Interviewer: The target is a DUF669 domain-containing protein: MKNINWNNVSEASDARLTAGGYVCGIVRAEDVPEKEYLRIEFDIAEGPYKNYFRDLRDRLNLDKWPSGGVLIRSYKEKAQPFFKSFLTSVQNSNPGYVFQNDETTLSRKLIGMVLGEEEYEYNGEVKTRLRVSSTHSVKAIRDKDFTVPEKKCLAPAATSYTASYEPIDDTSGDLPF

The starting minibinder is: QPPPSSSEELLFMLQILRQMYQQLQDEEEEESDDDDDDSSFSETEAAMYAIEDMMEQYMDMYESAQ

Folding the sequences together gives this model.
């Protein structure tokens, strides 16, 4: 048995993706009519993170596209302004392209993405992940004409404010492993 | 819980995490979004992101040991 001290992450190659603006390509767009949304799989198309999500999928041997590379755009009336912003971003990124309600034409189209940081909680630990904050034209990304939003933090420690009412339960059976 | 100590243990843990991640992806897709926004994330999303992060950490360990 190898004695391995894994306290420090030792990486030879892959830096983690960071918040910022990226020129992306649409890998696949899938209509999900029972949920009334379009599921968009995208990847980084240029720069040091090119193919980041494809490489992540292959590295982790996933059957589906990694969740960080998926954007959902709802067809529902309240969400249509966000869907239109997405379509505008694509049309402004791909000269001569006009979306005509055929999602299959979105494959291999370019789009600008701004990724922002957002906190989440898992098993009492606060963690941070990236989420698509906004879409833009490729030109806007290349011109640096965008704003990366401030990290979206969880509510202050008050999320565990009921500690005085909650007994300590140390059942080991609910560990992730 | 301490990290796995061998390449075989690391690959086994990665297999378990991958199965959990894929189950959570399926659950997230069935949980139907509202048409409004995505200002809050679900418990399913949080678990999915945490497991993906753990998979990357375990893969980093595995690759460093090769």
């Amino acid at each position: 048995m190898k004695n391995i001290n894994w306290n420090n992450v030792s990486e030879a190659s892959d830096a983690r993706l960071t918040a910022g603006g990226y020129v992306c390509g649409i890998v696949r767009a899938e209509d999900v009519p029972e949920k009334e949304y379009l599921r968009i799989e995208f990847d980084i198309a240029e720069g040091p993170y090119k193919n980041y999500f494809r490489d992540l999928r292959d590295r982790l041997n996933l059957d589906k596209w990694p969740s960080g590379g998926v954007l959902i755009r709802s067809y529902k009336e309240k969400a249509q302004p966000f869907f239109k912003s997405f379509l505008t971003s694509v049309q402004n990124s791909n000269p001569g392209y006009v979306f005509q309600n055929d999602e299959t034409t979105l494959s291999r189209k370019l789009i600008g993405m701004v990724l922002g940081e957002e906190e989440y909680e898992y098993n009492g630990e606060v963690k941070t992940r990236l989420r698509v904050s906004s879409t833009h034209s490729v030109k806007a990304i290349r011109d640096k004409d965008f704003t990366v939003p401030e990290k979206k933090c969880l509510a202050p420690a008050a999320t565990s404010y009921t500690a005085s009412y909650e007994p300590i339960d140390d059942t080991s059976g609910d560990l992730p492993f | 819980q301490p990290p796995p100590s061998s390449s075989e243990e690391l690959l086994f843990m990665l297999q378990i995490l991958r199965q959990m991640y894929q189950q959570l992806q399926d659950e997230e897709e069935e949980e139907s979004d509202d048409d409004d926004d995505d200002s809050s994330f679900s418990e399913t999303e949080a678990a999915m992101y945490a497991i993906e992060d753990m998979m990357e950490q375990y893969m980093d360990m595995y690759e460093s040991a090769q």

Designer: All structures and binding changes here are computational predictions, not measurements.

Interviewer: Does Ala50→Ile + Glu56→Tyr make this a weaker binder?

Designer: Yes, far weaker by prediction, so the starting design remains the template, our best so far. In the binder's second helix, Ala50 lies against target Tyr122, and Glu56 forms a salt bridge with target Arg16. The variant has no reliable placement on the target, so crowding by isoleucine and a lost charge pair are only possible explanations.

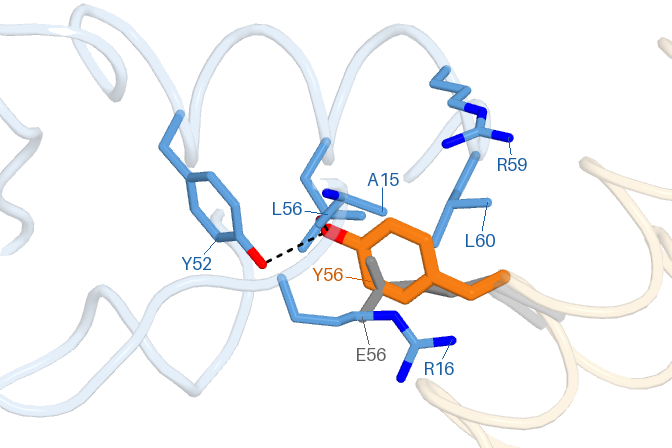
Glu56→Tyr near target Arg16 and Leu56, with the old side chain gray, the new one orange and target residues blue. In every panel, a dashed line is a polar contact in that particular model; the text follows the consensus of the predictions, so the two can differ.

Interviewer: Is Leu10→Phe + Met54→Val a gain, a loss or neutral for binding?

Designer: A large predicted loss. Binder position 10, in the first helix, has no stable target contact either way. Met54, in the second, grazes target Tyr122 and Pro176, which valine does not. The binder shifts, perhaps because its own packing changes, but these contacts explain little.

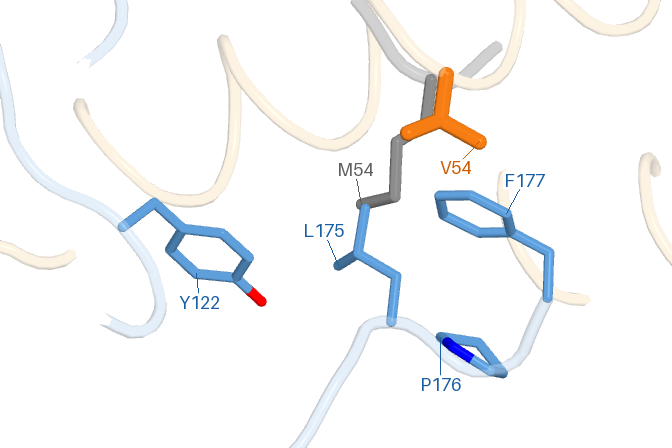
Met54→Val near target Tyr122, Pro176 and Phe177.

Interviewer: Which way does Met54→Ile + Glu63→Ala move affinity?

Designer: Downward; predicted affinity drops. Isoleucine gives up only methionine's marginal contacts, while alanine, near the binder's C-terminus, removes a salt bridge to target Arg59. That charge pair is a plausible cause, though neither mutation is isolated.

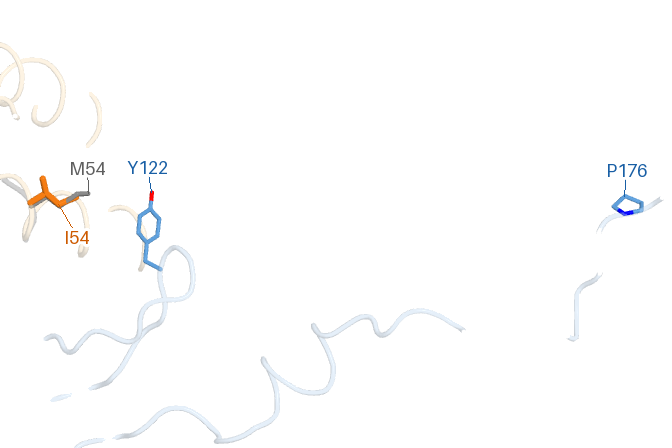
Met54→Ile near target Tyr122 and Pro176.

Interviewer: Might Gln22→Asn + Ser40→Pro + Ala46→Lys weaken binding?

Designer: Predicted binding is stronger, in fact, and all three enter the template. The binder's Asn22 adds a hydrogen bond to target Asp63, and its Lys46 rests on target Tyr120 as alanine does. Pro40 may stiffen the binder's connecting loop, where the neighboring Ser39 backbone now bonds to target Arg131, although binder Glu45 loses its bridge to that arginine. No single mutation can claim the credit.

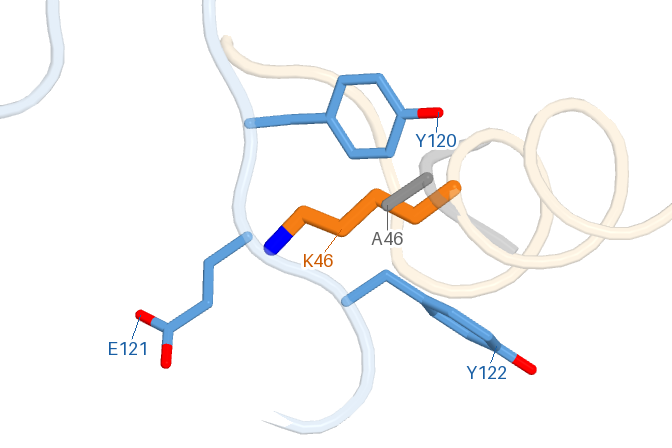
Ala46→Lys near target Tyr120, Glu121 and Tyr122.

Interviewer: How would you label Asp37→Glu + Tyr49→Arg: gain, loss or neutral?

Designer: A predicted loss. In the binder's loop, Glu37 still touches target Phe82 but lacks aspartate's bridge to target Arg73. Binder Arg49 keeps tyrosine's contacts with target Tyr120 and Arg129, but brings a positive charge beside the latter, which probably repels it. Binder Glu52 also loses its bridge to that arginine.

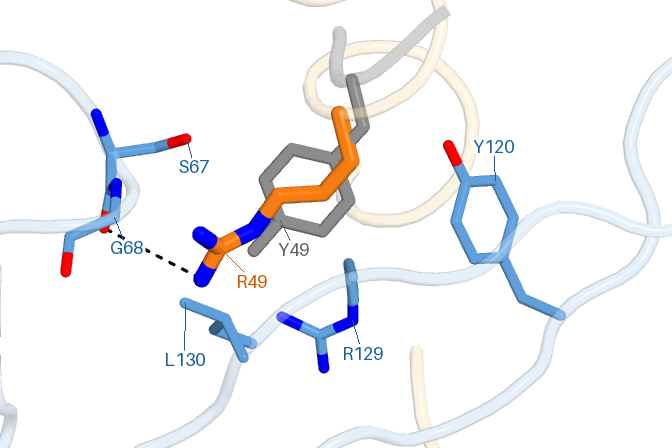
Tyr49→Arg near target Ser67, Tyr120 and Arg129.

Interviewer: Predict how Leu17→Pro + Glu31→Asp + Lys46→Thr shifts affinity.

Designer: Sharply downward, in the model. Binder Thr46 still meets target Tyr120, Asp31 loses a faint contact with target Lys35, and position 17 has no lasting partner before or after. Proline probably disrupts the first helix: the binder moves, and its Glu29 loses salt bridges to target Arg39 and Lys64.

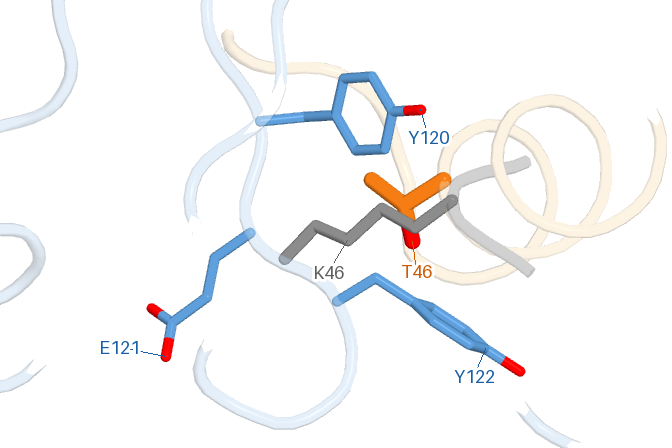
Lys46→Thr near target Tyr120, Glu121 and Tyr122.

Interviewer: Is the binder weaker with Arg18→Ser + Met59→Tyr?

Designer: Yes, it is predicted to be weaker. Binder Arg18 hydrogen-bonds to the target backbone at Leu60 and Asn61, whereas the short serine reaches only Asn61. Tyrosine loses methionine's contact with target Leu60, and binder Asp60 and Glu63 lose their bridges to target Arg59, perhaps because the ring displaces it.

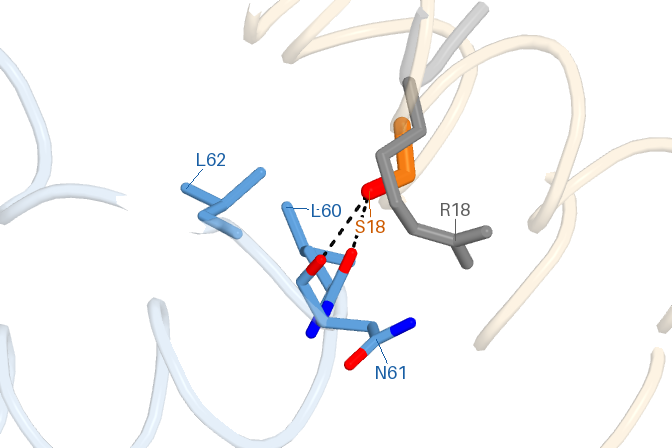
Arg18→Ser near target Leu60, Asn61 and Leu62.

Interviewer: Gain, loss or neutral for Met48→Tyr + Asp53→Glu?

Designer: A computed loss. Either residue at binder position 48 sits against target Ser67, while the longer acid at 53 switches from target Arg16 to Lys127. Binder Tyr21 loses a hydrogen bond to target Ser67, and binder Glu29 its bridge to target Arg39, suggesting that these second-helix mutations unsettle the first helix.

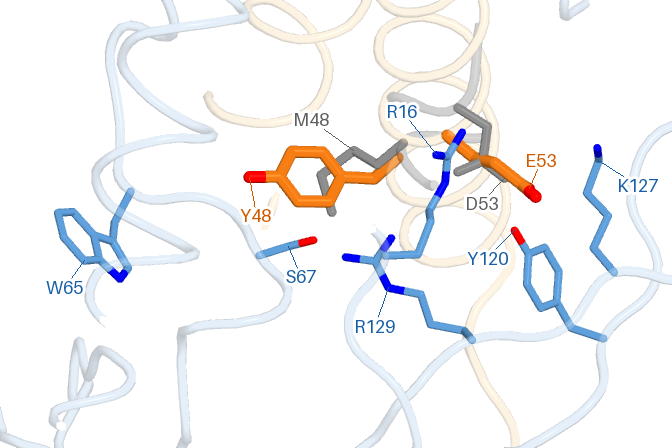
Met48→Tyr + Asp53→Glu near target Arg16, Ser67 and Lys127.

Interviewer: In which direction does Gln25→Met + Asp35→Gly take affinity?

Designer: Downward; affinity is expected to fall. Methionine preserves binder Gln25's contact with target Lys64 but has no amide to bond with the backbone of target Trp65. Binder position 35 only skims the target either way, though glycine may loosen the loop.

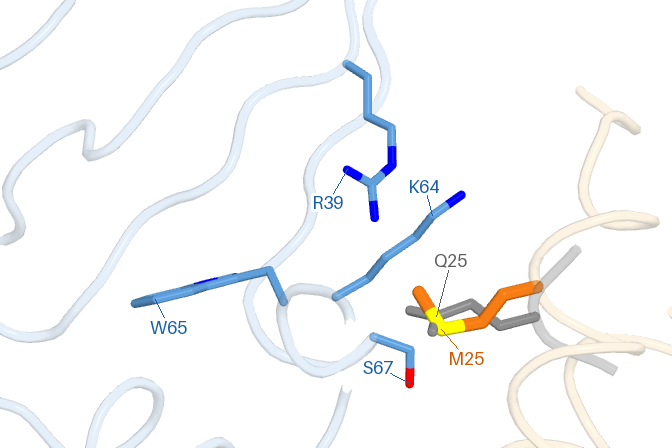
Gln25→Met near target Lys64, Trp65 and Ser67.

Interviewer: Can you tell me whether Gln25→Leu + Pro40→Gln + Glu63→Asp weakens binding?

Designer: Yes, greatly, by prediction. Leucine likewise forfeits the bond to target Trp65, and glutamine removes the loop proline's rigidity while hardly touching the target. Binder Asp63 still pairs with target Arg59. The binder repositions, and I suspect the first two mutations, without being able to separate them.

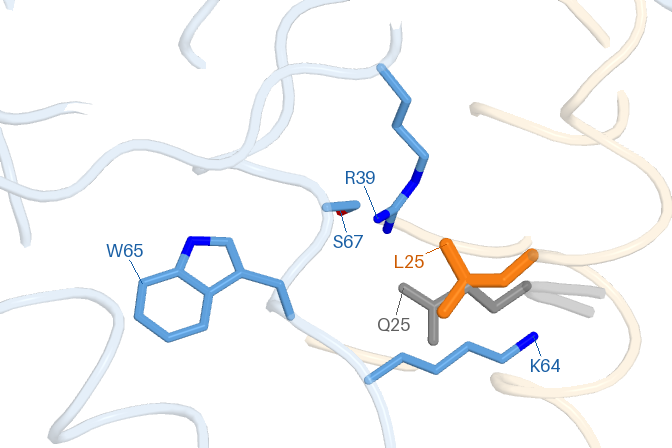
Gln25→Leu near target Arg39, Lys64 and Trp65.

Interviewer: Label Met54→Gln + Glu63→Ala as gain, loss or neutral.

Designer: Loss, as modelled. Binder position 54 makes no persistent contact in either design, while alanine again removes the bridge to target Arg59. Two losses sharing Glu63→Ala suggest that the acid matters, but both also replace binder Met54.

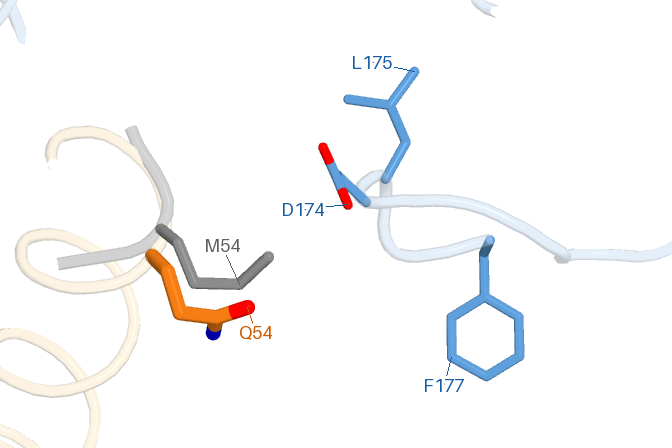
Met54→Gln near target Asp174, Leu175 and Phe177.

Interviewer: Where does affinity go with Phe41→Ile + Glu45→Arg?

Designer: Down, according to the prediction. Phe41, in the binder's loop, spreads across target Glu118, Tyr120, Arg129 and Arg131; isoleucine reaches only the first two. Arginine replaces an acid near target Arg131 and merely brushes target Ile72. The binder shifts, and both the reduced packing and the reversed charge may contribute.

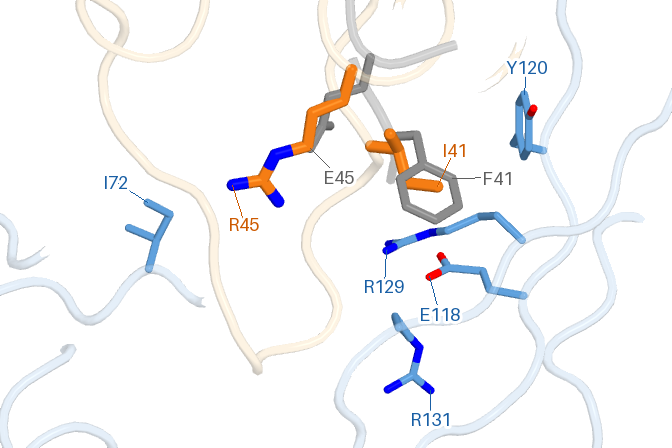
Phe41→Ile + Glu45→Arg near target Ile72, Glu118, Tyr120, Arg129 and Arg131.

Interviewer: Would Gln1→Asn + Tyr49→Phe give a weaker binder?

Designer: Not weaker, just about equivalent in the model, so the template stays. The binder's first residue engages nothing consistently in either form. Its Phe49 retains the contacts with target Tyr120 and Arg129 and adds a backbone hydrogen bond to the latter, so tyrosine's hydroxyl appears dispensable.

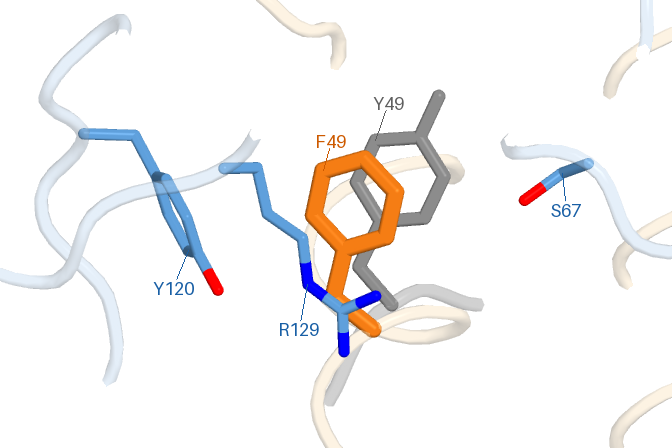
Tyr49→Phe near target Ser67, Tyr120 and Arg129.

Interviewer: Does Asp37→Val + Glu52→Trp count as gain, loss or neutral?

Designer: A predicted gain, and both join the template. The binder gives up salt bridges to target Arg73 and Arg129, but valine stays against target Phe82, and tryptophan reaches from the second helix to target Leu56, Leu60, Leu62 and Pro66. Covering that hydrophobic patch with a large ring plausibly outweighs the lost charge pairs, though valine's share is unknown.

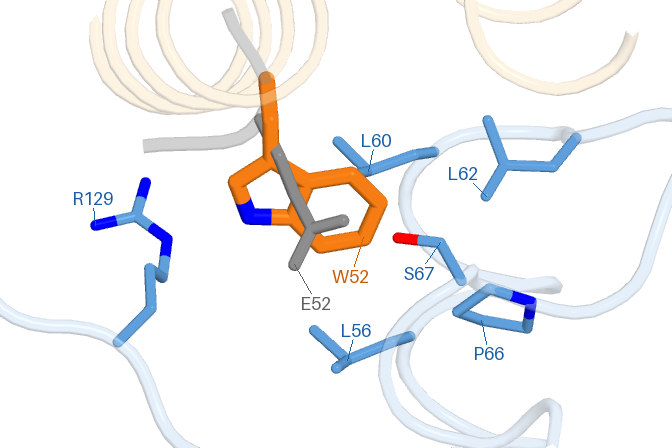
Glu52→Trp near target Leu56, Leu60, Leu62, Pro66 and Arg129.

Interviewer: Predict the direction of affinity for Glu30→Asp + Asp33→Ala.

Designer: Upward; predicted affinity rises, and the template takes both. Late in the binder's first helix, Glu30 bonds through its backbone to target Lys35, whereas Asp30 lies against that lysine and hydrogen-bonds to target Tyr37. Binder Ala33 trades aspartate's glancing contact with target Lys76 for packing on the same tyrosine, and binder Asp34 gains a bridge to target Lys76. Shorter side chains may let this stretch fit more closely.

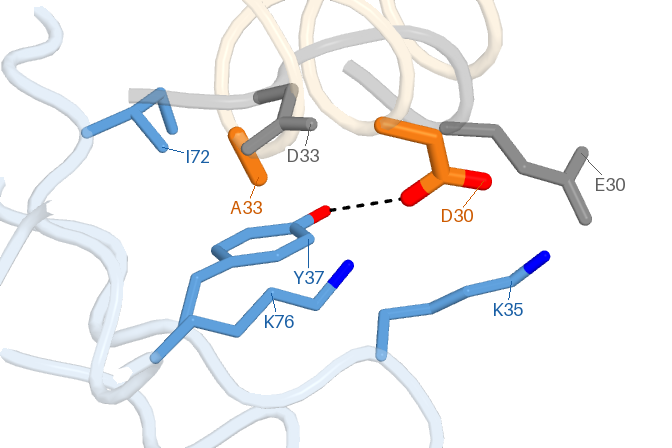
Glu30→Asp + Asp33→Ala near target Lys35, Tyr37 and Lys76.

Interviewer: Does Ser32→Glu + Glu56→Gln + Met59→Gln weaken the binder?

Designer: Yes, predicted binding is far weaker, so none is kept. Binder position 32 exchanges packing on target Ile72 for a bridge to target Lys76. Binder Gln56 touches target Arg16 without glutamate's salt bridge, and binder Gln59 keeps methionine's neighbors but sets a polar amide against target Leu60. The binder shifts, and any of the three could be responsible.

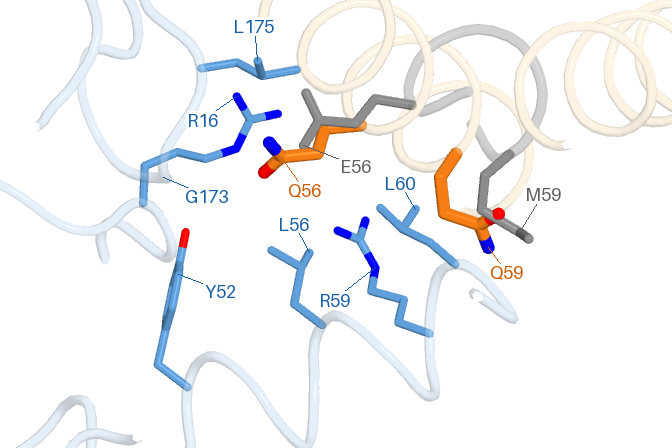
Glu56→Gln + Met59→Gln near target Arg16, Leu56, Arg59 and Leu60.

Interviewer: Which design is best overall?

Designer: The one carrying Gln22→Asn + Glu30→Asp + Asp33→Ala + Asp37→Val + Ser40→Pro + Ala46→Lys + Glu52→Trp, predicted to bind far better than the start, with a confidently modelled interface: QPPPSSSEELLFMLQILRQMYNQLQDEEEDESADDDVDSPFSETEKAMYAIWDMMEQYMDMYESAQ

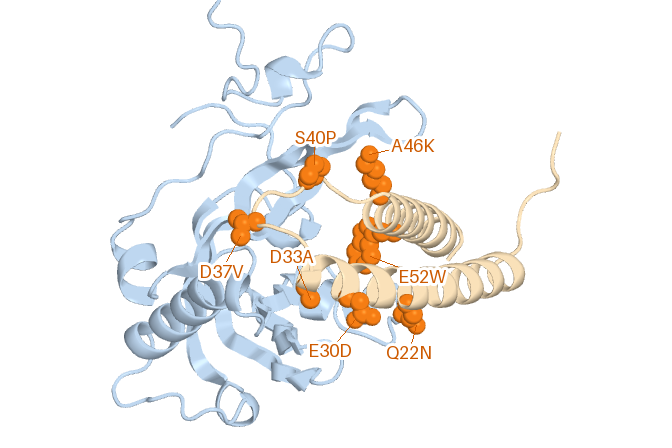
The final complex, with the target pale blue, the binder pale orange and side chains that differ from the start as orange spheres.

Interviewer: What does this target want from a binder?

Designer: The predictions favor acids facing its many basic residues. Binder Asp26 and Glu29 pair with target Lys64, and Glu29 also with target Arg39. Binder Asp34, Asp36 and Asp38 meet target Lys76, Lys78 and Lys152. On the binder's second helix, Glu56 pairs with target Arg16, and Asp60 and Glu63 with target Arg59.

They also favor nonpolar packing: binder Trp52 and Met59 on the target's leucine patch, Val37 on target Phe82, and aromatic rings at binder positions 41 and 49 against the target's strands, with tyrosine or phenylalanine serving at 49. The binder's first helix supplies hydrogen bonds through Arg18, Tyr21, Asn22 and Gln25, and its short Asp30 and Ala33 suit target Tyr37. Binder Pro40 and Lys46 appear worth keeping too.

In the binder, the predictions discourage proline within the first helix, positive charge at 45 or 49, nonpolar replacements for Gln25, neutralizing Glu56 or Glu63, and replacing Met54, despite its scant contacts. Since every trial combines mutations, each of these single-position preferences remains an inference.